Substitutions in a minibinder against a DRBM domain-containing protein

The target is a DRBM domain-containing protein from Euteleosteomorpha.

Target sequence: MLAKLQSLSGSSEITWMPKPSVRFENLRNSSAEKITLLRRNPLSIPNTDYIQMMLELSKEQGFEVTYFDIDELTVNGQYQCLAELSTSPVTVCHGTGITCSNAHNDAAHSALQYIKIMAAIK

Starting binder sequence: SSKFSKLMSRFKRYYSILKSLFKSPFSGGNKKVIQEFIEALKKFLKIFEEDDDDDDDDDDVEELLEMYQEMQTIFFKMLRKKQ

Structure prediction before any mutation:
């Protein structure tokens, strides 16, 4: 029901609804602000908050982002995680860092690069 | 495009070798090789992400992206299996 959907929009307790799934064709064809900026701008600027950039893109485009910490260090002794995006097909990106937060940011960076390239091809 | 085509040929060969190594259970020694290959693919994806050159073959770029996703999925399955 529409009323149920509206009541859930401001809640962190959305547990019964399936994850939204966003096709890459929708990302390629979108003229919205964040995906347009992503296509236009390089993703090589140091100390950029890619987690925030990913959050903004996910809200604009309607997919979800989840970070899963991996309880094993890399061979180089860094933290590692997996970012999972509810695109169709699902996007999975590995991240590493000297902290868990840095690992999330690295995963978000790689996921943004992947989306940018996918949104450019046709 | 011929430069990109040669690069894709090398990645396809290396990718095939790595895929065959993961058909059976194996030790942690292969984790380093997979991680290094994922890092190499990330470097090339960064090049394509920053390059405004329209000469690239879309089929080749799509194939690179498929290899990237498949290798990361295999790597993540290996890591999650040990947890």
């Amino acid at each position: 029901m529409l009323a149920k959907l509206q009541s859930l929009s401001g809640s962190s307790e959305i547990t019964w609804m399936p994850k939204p799934s966003v096709r890459f064709e929708n990302l390629r064809n979108s003229s919205a602000e964040k995906i347009t900026l992503l296509r236009r701008n390089p993703l090589s600027i140091p100390n950029t908050d890619y987690i925030q950039m990913m959050l903004e893109l996910s809200k604009e485009q309607g997919f979800e982002v989840t970070y899963f910490d991996i309880d094993e260090l890399t061979v180089n002794g860094q933290y590692q995680c997996l970012a999972e995006l509810s695109t169709s097909p699902v996007t999975v990106c590995h991240g590493t860092g000297i902290t868990c937060s840095n690992a999330h940011n690295d995963a978000a960076h790689s996921a943004l690069q992947y989306i940018k390239i996918m949104a450019a091809i046709k | 495009s011929s430069k990109f085509s040669k690069l894709m040929s090398r990645f396809k060969r290396y990718y095939s070798i790595l895929k065959s190594l993961f058909k059976s259970p194996f030790s942690g020694g292969n984790k380093k090789v997979i991680q290094e290959f994922i890092e190499a693919l990330k470097k090339f994806l960064k090049i394509f992400e920053e390059d405004d050159d329209d000469d690239d073959d879309d089929d080749d770029v799509e194939e690179l992206l498929e290899m990237y996703q498949e290798m990361q999925t295999i790597f993540f399955k290996m890591l999650r299996k040990k947890q």

All structures and changes in binding described here are computed predictions, not measurements.

1. What happens when the binder's phenylalanine 22 changes to aspartate and glutamate 50 to serine? Both sit in loops, and only Glu50 grazes the target, at Ser44.

Prediction: The mutant outperforms the starting design in silico and becomes the baseline, the best design so far, on which further mutants are built. Neither new residue holds a steady contact. Elsewhere, binder Phe26 and Ile38 gain contacts with the target's Glu72 and His94, while others lapse. The benefit may be indirect and cannot be assigned to either substitution.

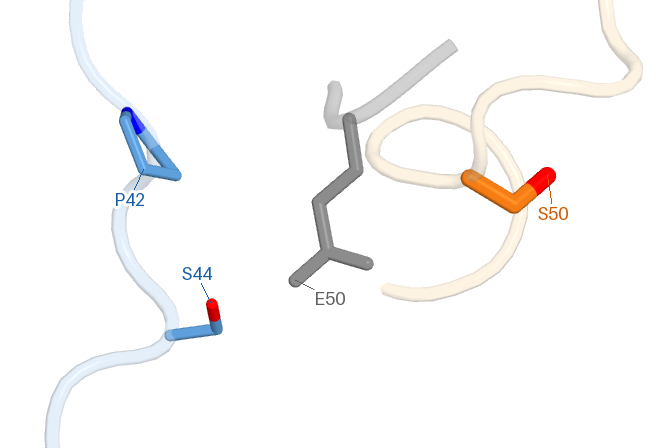
Glutamate 50 to serine near the target's Pro42 and Ser44, with the old side chain gray, the new one orange and target residues blue. These views use one predicted model apiece and draw its polar contacts as dashes; the text goes by what most predictions agree on, which may be fewer bonds.

2. What follows from changing leucine 45 to tyrosine? In the binder's second helix, Leu45 rests against the target's helical Ser110 and Gln113.

Prediction: The modelled interaction gets much weaker, and the baseline stands. The mutant cannot be placed reliably on the target. A long, rigid ring probably does not fit where leucine lies between the helices.

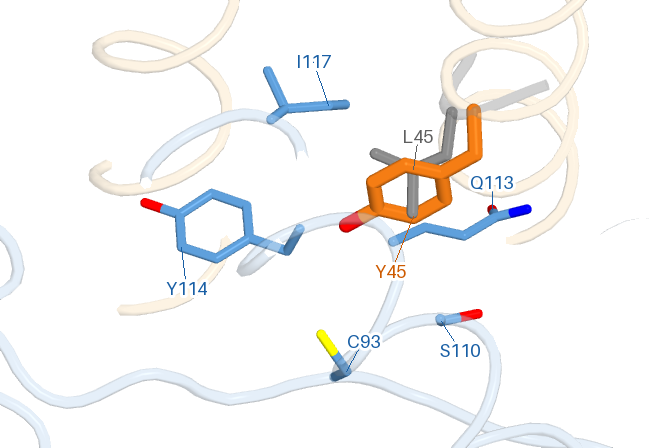
Leucine 45 to tyrosine, with the target's Ser110, Gln113, Tyr114 and Ile117.

3. How does the binder respond to glutamate 62 to aspartate with lysine 82 to leucine? These third-helix residues only brush the target's Ile121 and Glu72, respectively.

Prediction: This mutant underperforms badly in silico and is set aside. Its position on the target is uncertain, and such faint contacts do not explain why. Aspartate's poorer helix propensity or the loss of a positive charge near the target's Glu72 might contribute.

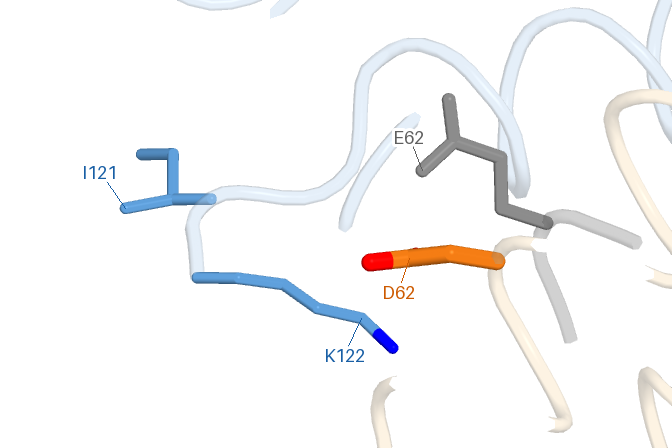
Glutamate 62 to aspartate, beside the target's Ile121 and Lys122.

4. What comes of glutamine 72 to methionine with leucine 79 to lysine, both in the binder's third helix? Gln72 meets the target's strand residues Val92 and Cys93 and hydrogen-bonds to the His94 backbone. Leu79 contacts the target's Ile70 and Leu82.

Prediction: The modelled interaction is essentially unchanged, so the baseline stays. Met72 covers the same stretch of strand without the hydrogen bond. Lys79 still reaches the target's Ile70 and bonds to the backbone of its Asp69. Polar and nonpolar contacts may be offsetting each other.

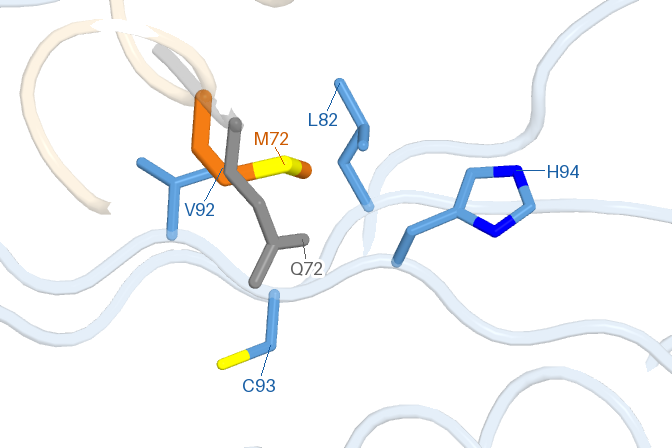
Glutamine 72 to methionine, with the target's Leu82, Val92, Cys93 and His94.

5. What is the effect of lysine 42 to phenylalanine with phenylalanine 76 to serine? From the binder's second helix, Lys42 forms a salt bridge with the target's Asp106 and a hydrogen bond with its Thr96. From the third, Phe76 covers the target's Phe68, Leu82, Glu84 and Val92.

Prediction: In silico the mutant falls far short of the baseline, which is kept. No dependable bound arrangement emerges. A ring replaces a charged partner while a small polar group replaces a broad hydrophobic contact, and either could be responsible.

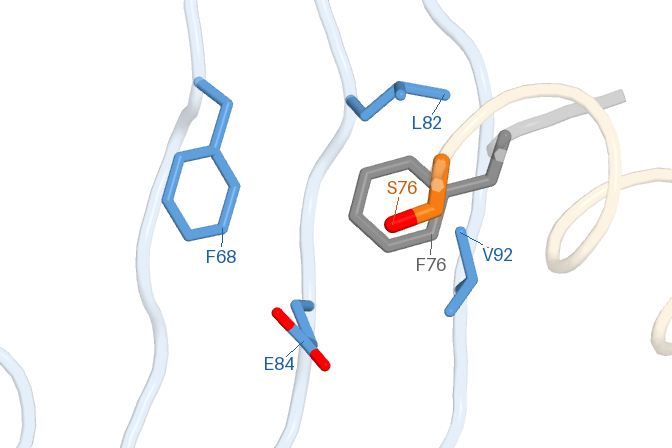
Phenylalanine 76 to serine, overlaid on the baseline pose, with the target's Phe68, Leu82, Glu84 and Val92.

6. How do isoleucine 38 to leucine and lysine 42 to tryptophan fare? In the binder's second helix, Ile38 leans on the target's His94, and Lys42 engages its Thr96 and Asp106.

Prediction: A much weaker modelled interaction rules this mutant out. Leu38 keeps the His94 contact, but Trp42 only skims the target's Asp106 and Ser110, and binder Gln72 loses its backbone hydrogen bond. The loss of lysine's polar contacts is the likelier cause, although it is not isolated.

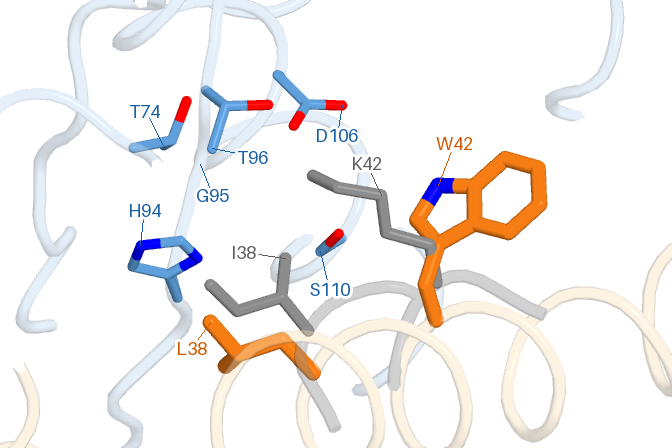
Lysine 42 to tryptophan and isoleucine 38 to leucine, with the target's His94, Thr96, Asp106 and Ser110.

7. What about glutamate 39 to alanine with lysine 42 to threonine? Binder Glu39, also in the second helix, hardly reaches the target's Asn76, while Lys42 bonds to its Thr96 and Asp106.

Prediction: The mutant underperforms by a wide margin in silico and is dropped. Its placement is unreliable. Threonine is uncharged and probably too short to reach lysine's partners, so being polar may not be enough here. Ala39 could also contribute.

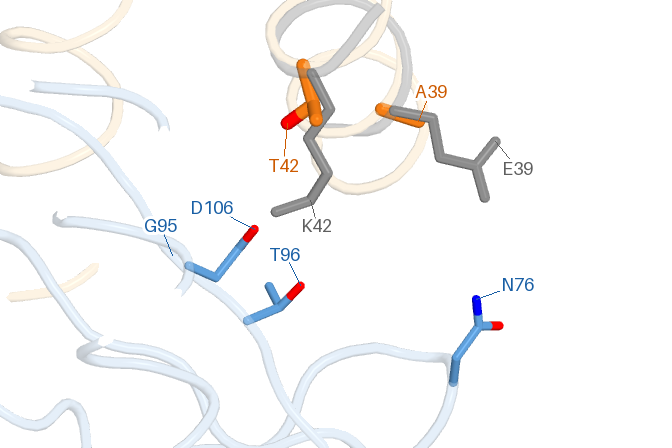
Lysine 42 to threonine and glutamate 39 to alanine, overlaid on the baseline pose, with the target's Asn76, Thr96 and Asp106.

8. What results from isoleucine 38 to leucine with glutamine 69 to asparagine? Binder Ile38 contacts the target's His94. Gln69, in the binder's third helix, touches the target's Thr91, Val92 and Tyr114 and hydrogen-bonds to the Val92 backbone.

Prediction: The modelled interaction gets stronger, and both substitutions enter the baseline. Leu38 retains His94, while Asn69 bonds to the target's Val90 backbone and stays against Tyr114. Binder Lys31 and Glu49 gain hydrogen bonds to the target's backbone, though Gln72 loses one. The shorter amide may seat the binder better, but the credit belongs to the pair. Leu38's presence here also points to tryptophan as the problem in mutant 6.

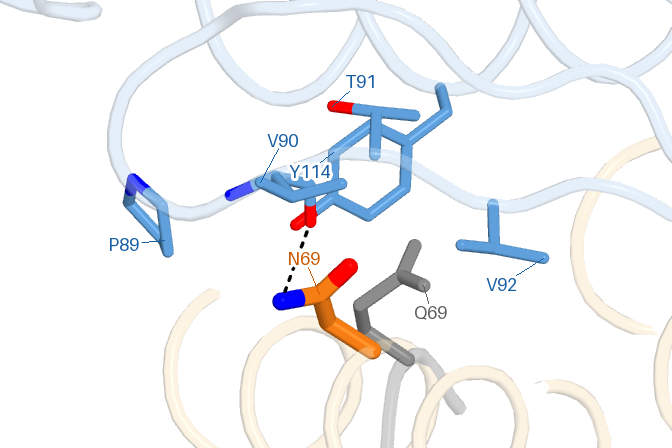
Glutamine 69 to asparagine, with the target's Val90, Thr91, Val92 and Tyr114.

9. What happens with glutamate 49 to phenylalanine and glutamine 72 to tyrosine? Glu49, in the binder's second helix, touches the target's Leu43, Gln113, Lys116 and Ile117, with a hydrogen bond to the Leu43 backbone and a salt bridge to Lys116. Binder Gln72 now contacts only the target's Val92.

Prediction: The mutant performs on a par with the baseline in silico and is not adopted. Phe49 keeps the same neighbours without the polar bonds, while Tyr72 spreads across the target's Val92, Cys93 and His94. That wider contact may compensate.

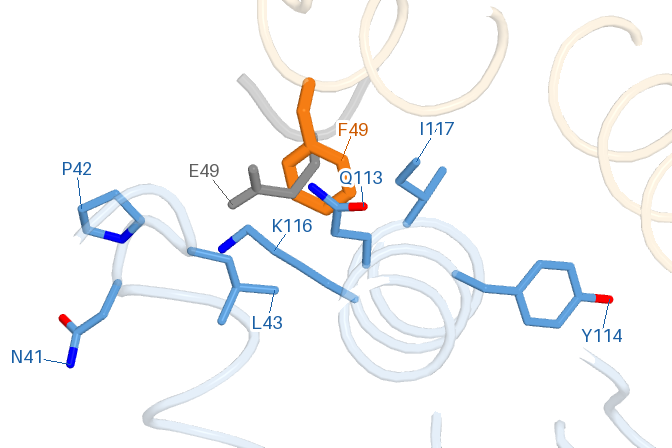
Glutamate 49 to phenylalanine, with the target's Leu43, Gln113, Lys116 and Ile117.

10. What does glutamate 49 to phenylalanine do alone? Binder Glu49 again starts out bonded to the target's Lys116 and Leu43 backbone.

Prediction: The modelled interaction weakens sharply, and Glu49 stays. No trustworthy complex is found. The carboxylate's bonds appear to matter, and the comparison with mutant 9 suggests that Tyr72 masked their loss there.

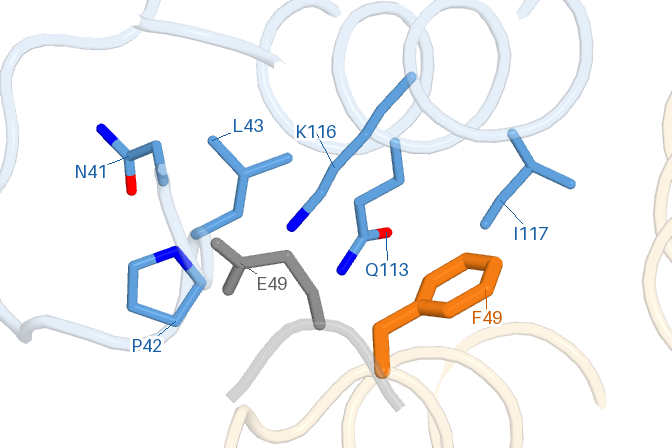
Glutamate 49 to phenylalanine, among the target's Pro42, Leu43, Lys116 and Ile117.

11. How does lysine 42 to histidine work out alongside valine 61 to methionine? Binder Lys42 pairs with the target's Asp106, and Val61, in the third helix, lightly touches the target's Ile117 and Ile121.

Prediction: The modelled interaction holds roughly steady, leaving the baseline in place. His42 trades the salt bridge for a hydrogen bond to the target's His94, Met61 settles against Ile121, and binder Gln72 regains backbone hydrogen bonds. The salt bridge is therefore replaceable in this setting, perhaps because other contacts make up for it.

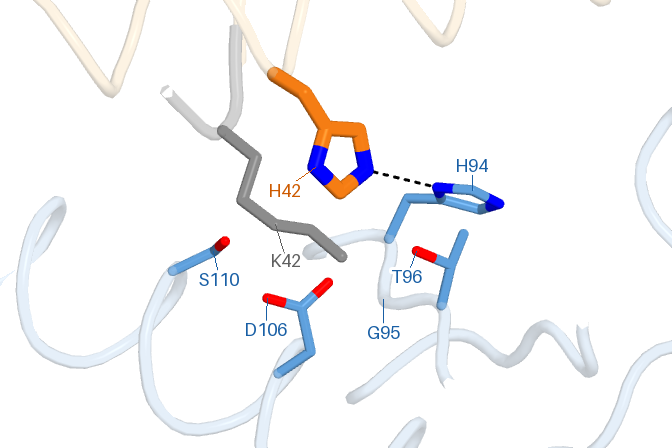
Lysine 42 to histidine, with the target's His94, Thr96 and Asp106.

12. What is the result of glutamate 39 to aspartate? In the current baseline, this second-helix binder residue has no lasting contact with the target.

Prediction: The mutant outperforms the baseline in silico and replaces it. Asp39 keeps the charge on a shorter side chain and makes no steady contact either, so the contacts do not explain the gain.

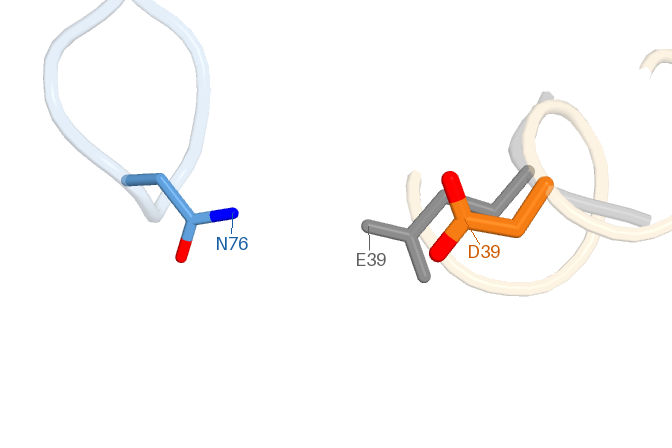
Glutamate 39 to aspartate, near the target's Asn76.

13. What follows from lysine 31 to methionine with arginine 80 to lysine? Lys31, in the binder's second helix, lies along the target's loop residues Thr74 and Val75 and hydrogen-bonds to the Leu73 backbone. Arg80, in the third, grazes the target's Phe68.

Prediction: Little changes in silico, and neither substitution is kept. Met31 retains only Val75, and Lys80 has no steady partner. The Lys31 hydrogen bond seems dispensable in this combination.

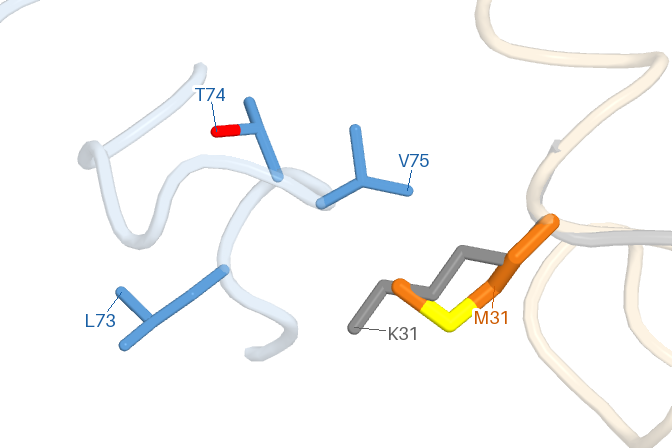
Lysine 31 to methionine, with the target's Leu73, Thr74 and Val75.

14. What if lysine 31 to methionine is paired with glutamine 72 to tyrosine? Binder Lys31 contacts the target's Leu73, Thr74 and Val75, and Gln72 its Val92.

Prediction: The modelled interaction gets far weaker, and the baseline is retained. Met31 again keeps only Val75, while Tyr72 again spans the target's Val92 to His94. Each appeared in a neutral mutant earlier, and these contacts do not account for the drop. Their effects seem to depend on the accompanying substitutions.

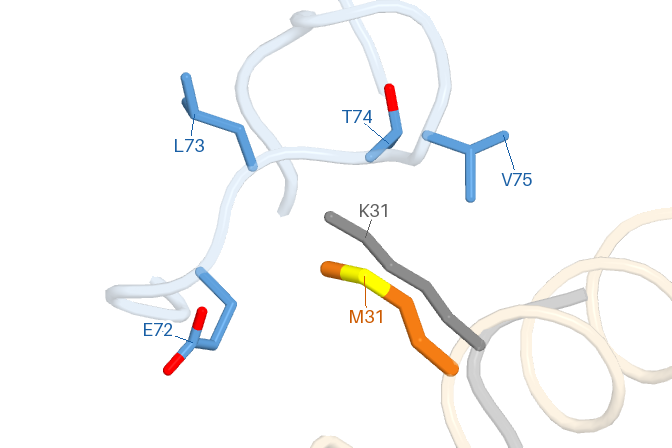
Lysine 31 to methionine, beside the target's Glu72, Leu73, Thr74 and Val75.

15. What comes of aspartate 58 to leucine with phenylalanine 76 to glycine, both in the binder's third helix? Asp58 touches the target's Ile121 and hydrogen-bonds to its Lys122 backbone. Phe76 covers the target's Phe68, Leu82, Glu84 and Val92.

Prediction: The mutant underperforms heavily in silico and is discarded. Leu58 makes no steady contact, and Gly76 has only a faint one with Leu82. As in mutant 5, removing the ring probably uncovers a largely hydrophobic patch, and glycine may also loosen the helix. Neither mutant isolates position 76.

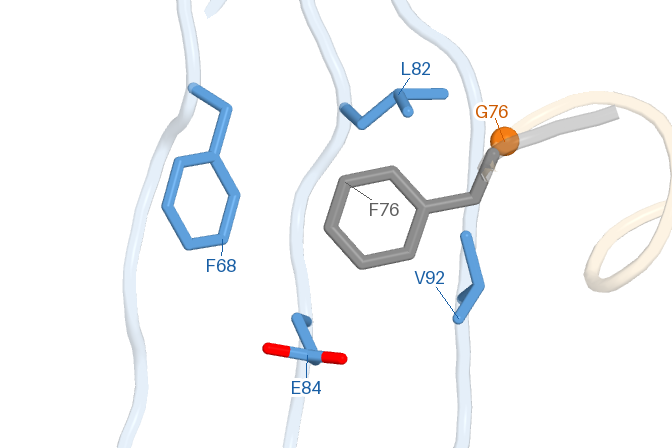
Phenylalanine 76 to glycine, with the target's Phe68, Leu82, Glu84 and Val92.

16. How does glutamate 49 to phenylalanine behave with aspartate 52 to alanine? Binder Glu49 bonds to the target's Leu43 and Lys116, whereas Asp52, in a loop, has no steady partner.

Prediction: The modelled interaction is much weaker, so the baseline remains. Phe49 touches the target's Pro42, Leu43, Gln113 and Lys116 without polar bonds, and Ala52 adds no contact. As in mutant 10, losing the carboxylate at 49 is the likely cause.

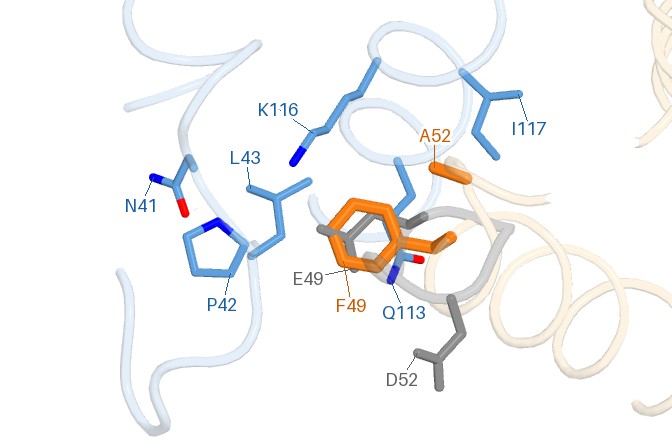
Glutamate 49 to phenylalanine and aspartate 52 to alanine, with the target's Pro42, Leu43, Gln113 and Lys116.

17. What is the effect of glutamate 66 to leucine with arginine 80 to lysine? In the binder's third helix, Glu66 has no steady target contact and Arg80 brushes the target's Phe68.

Prediction: The mutant roughly matches the baseline in silico and is not carried forward. Leu66 reaches the target's Met118, binder Leu65 gains a backbone hydrogen bond to the target's Tyr114, and Lys80 makes no lasting contact. Extra contact at the edge of the interface apparently adds little.

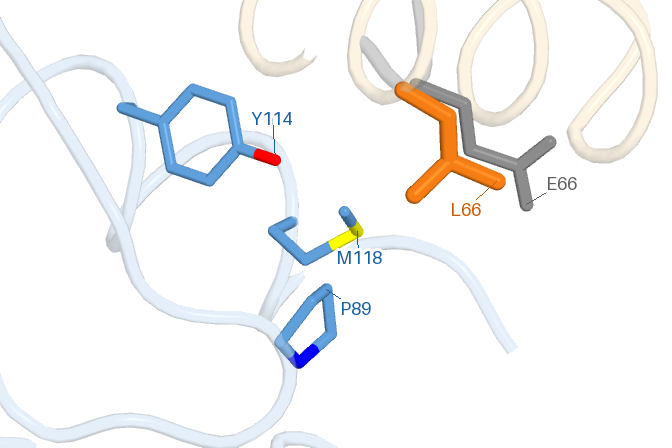
Glutamate 66 to leucine, with the target's Pro89, Tyr114 and Met118.

The best design overall is mutant 12, which far outperforms the start in silico and has a confidently predicted interface. It carries phenylalanine 22 to aspartate, isoleucine 38 to leucine, glutamate 39 to aspartate, glutamate 50 to serine and glutamine 69 to asparagine.

Final binder sequence: SSKFSKLMSRFKRYYSILKSLDKSPFSGGNKKVIQEFLDALKKFLKIFESDDDDDDDDDDVEELLEMYNEMQTIFFKMLRKKQ

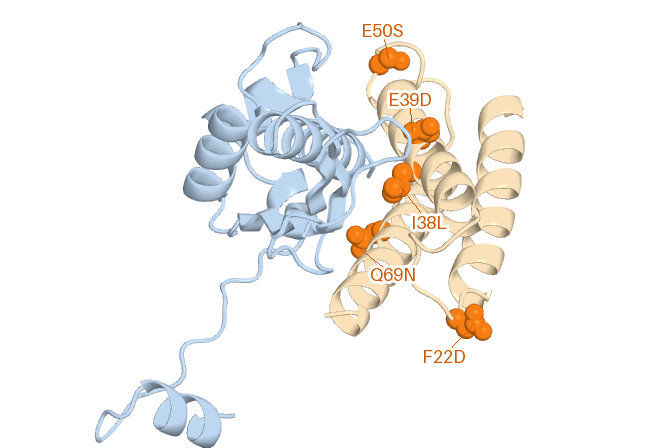
The final complex, with the target pale blue, the binder pale orange and side chains that differ from the start as orange spheres.

What does this target want from a binder? Along the target's helix, the predictions favor a compact hydrophobic residue at binder position 45, against Ser110, Gln113 and Tyr114, and glutamate at 49, bonding to Lys116 and the Leu43 backbone. They favor lysine at 42, opposite the target's Asp106, although histidine is tolerated alongside Met61. Over the target's strands, they favor a large hydrophobic ring at 76, with Leu38 against His94 and Asn69 bonding to the Val90 and Val92 backbone.

Binder Phe26, Phe48, Leu65, Tyr68 and Phe75 supply further nonpolar contacts but are never varied. Asp22, Asp39 and Ser50 accompany predicted gains without steady target contacts.

The predictions disfavor tyrosine at 45 and, unless compensated, phenylalanine at 49. On the evidence of paired substitutions, they also disfavor phenylalanine, tryptophan or threonine at 42, serine or glycine at 76, Asp62 with Leu82, and Met31 with Tyr72. A substitution tolerated in one mutant needs checking again in each new combination.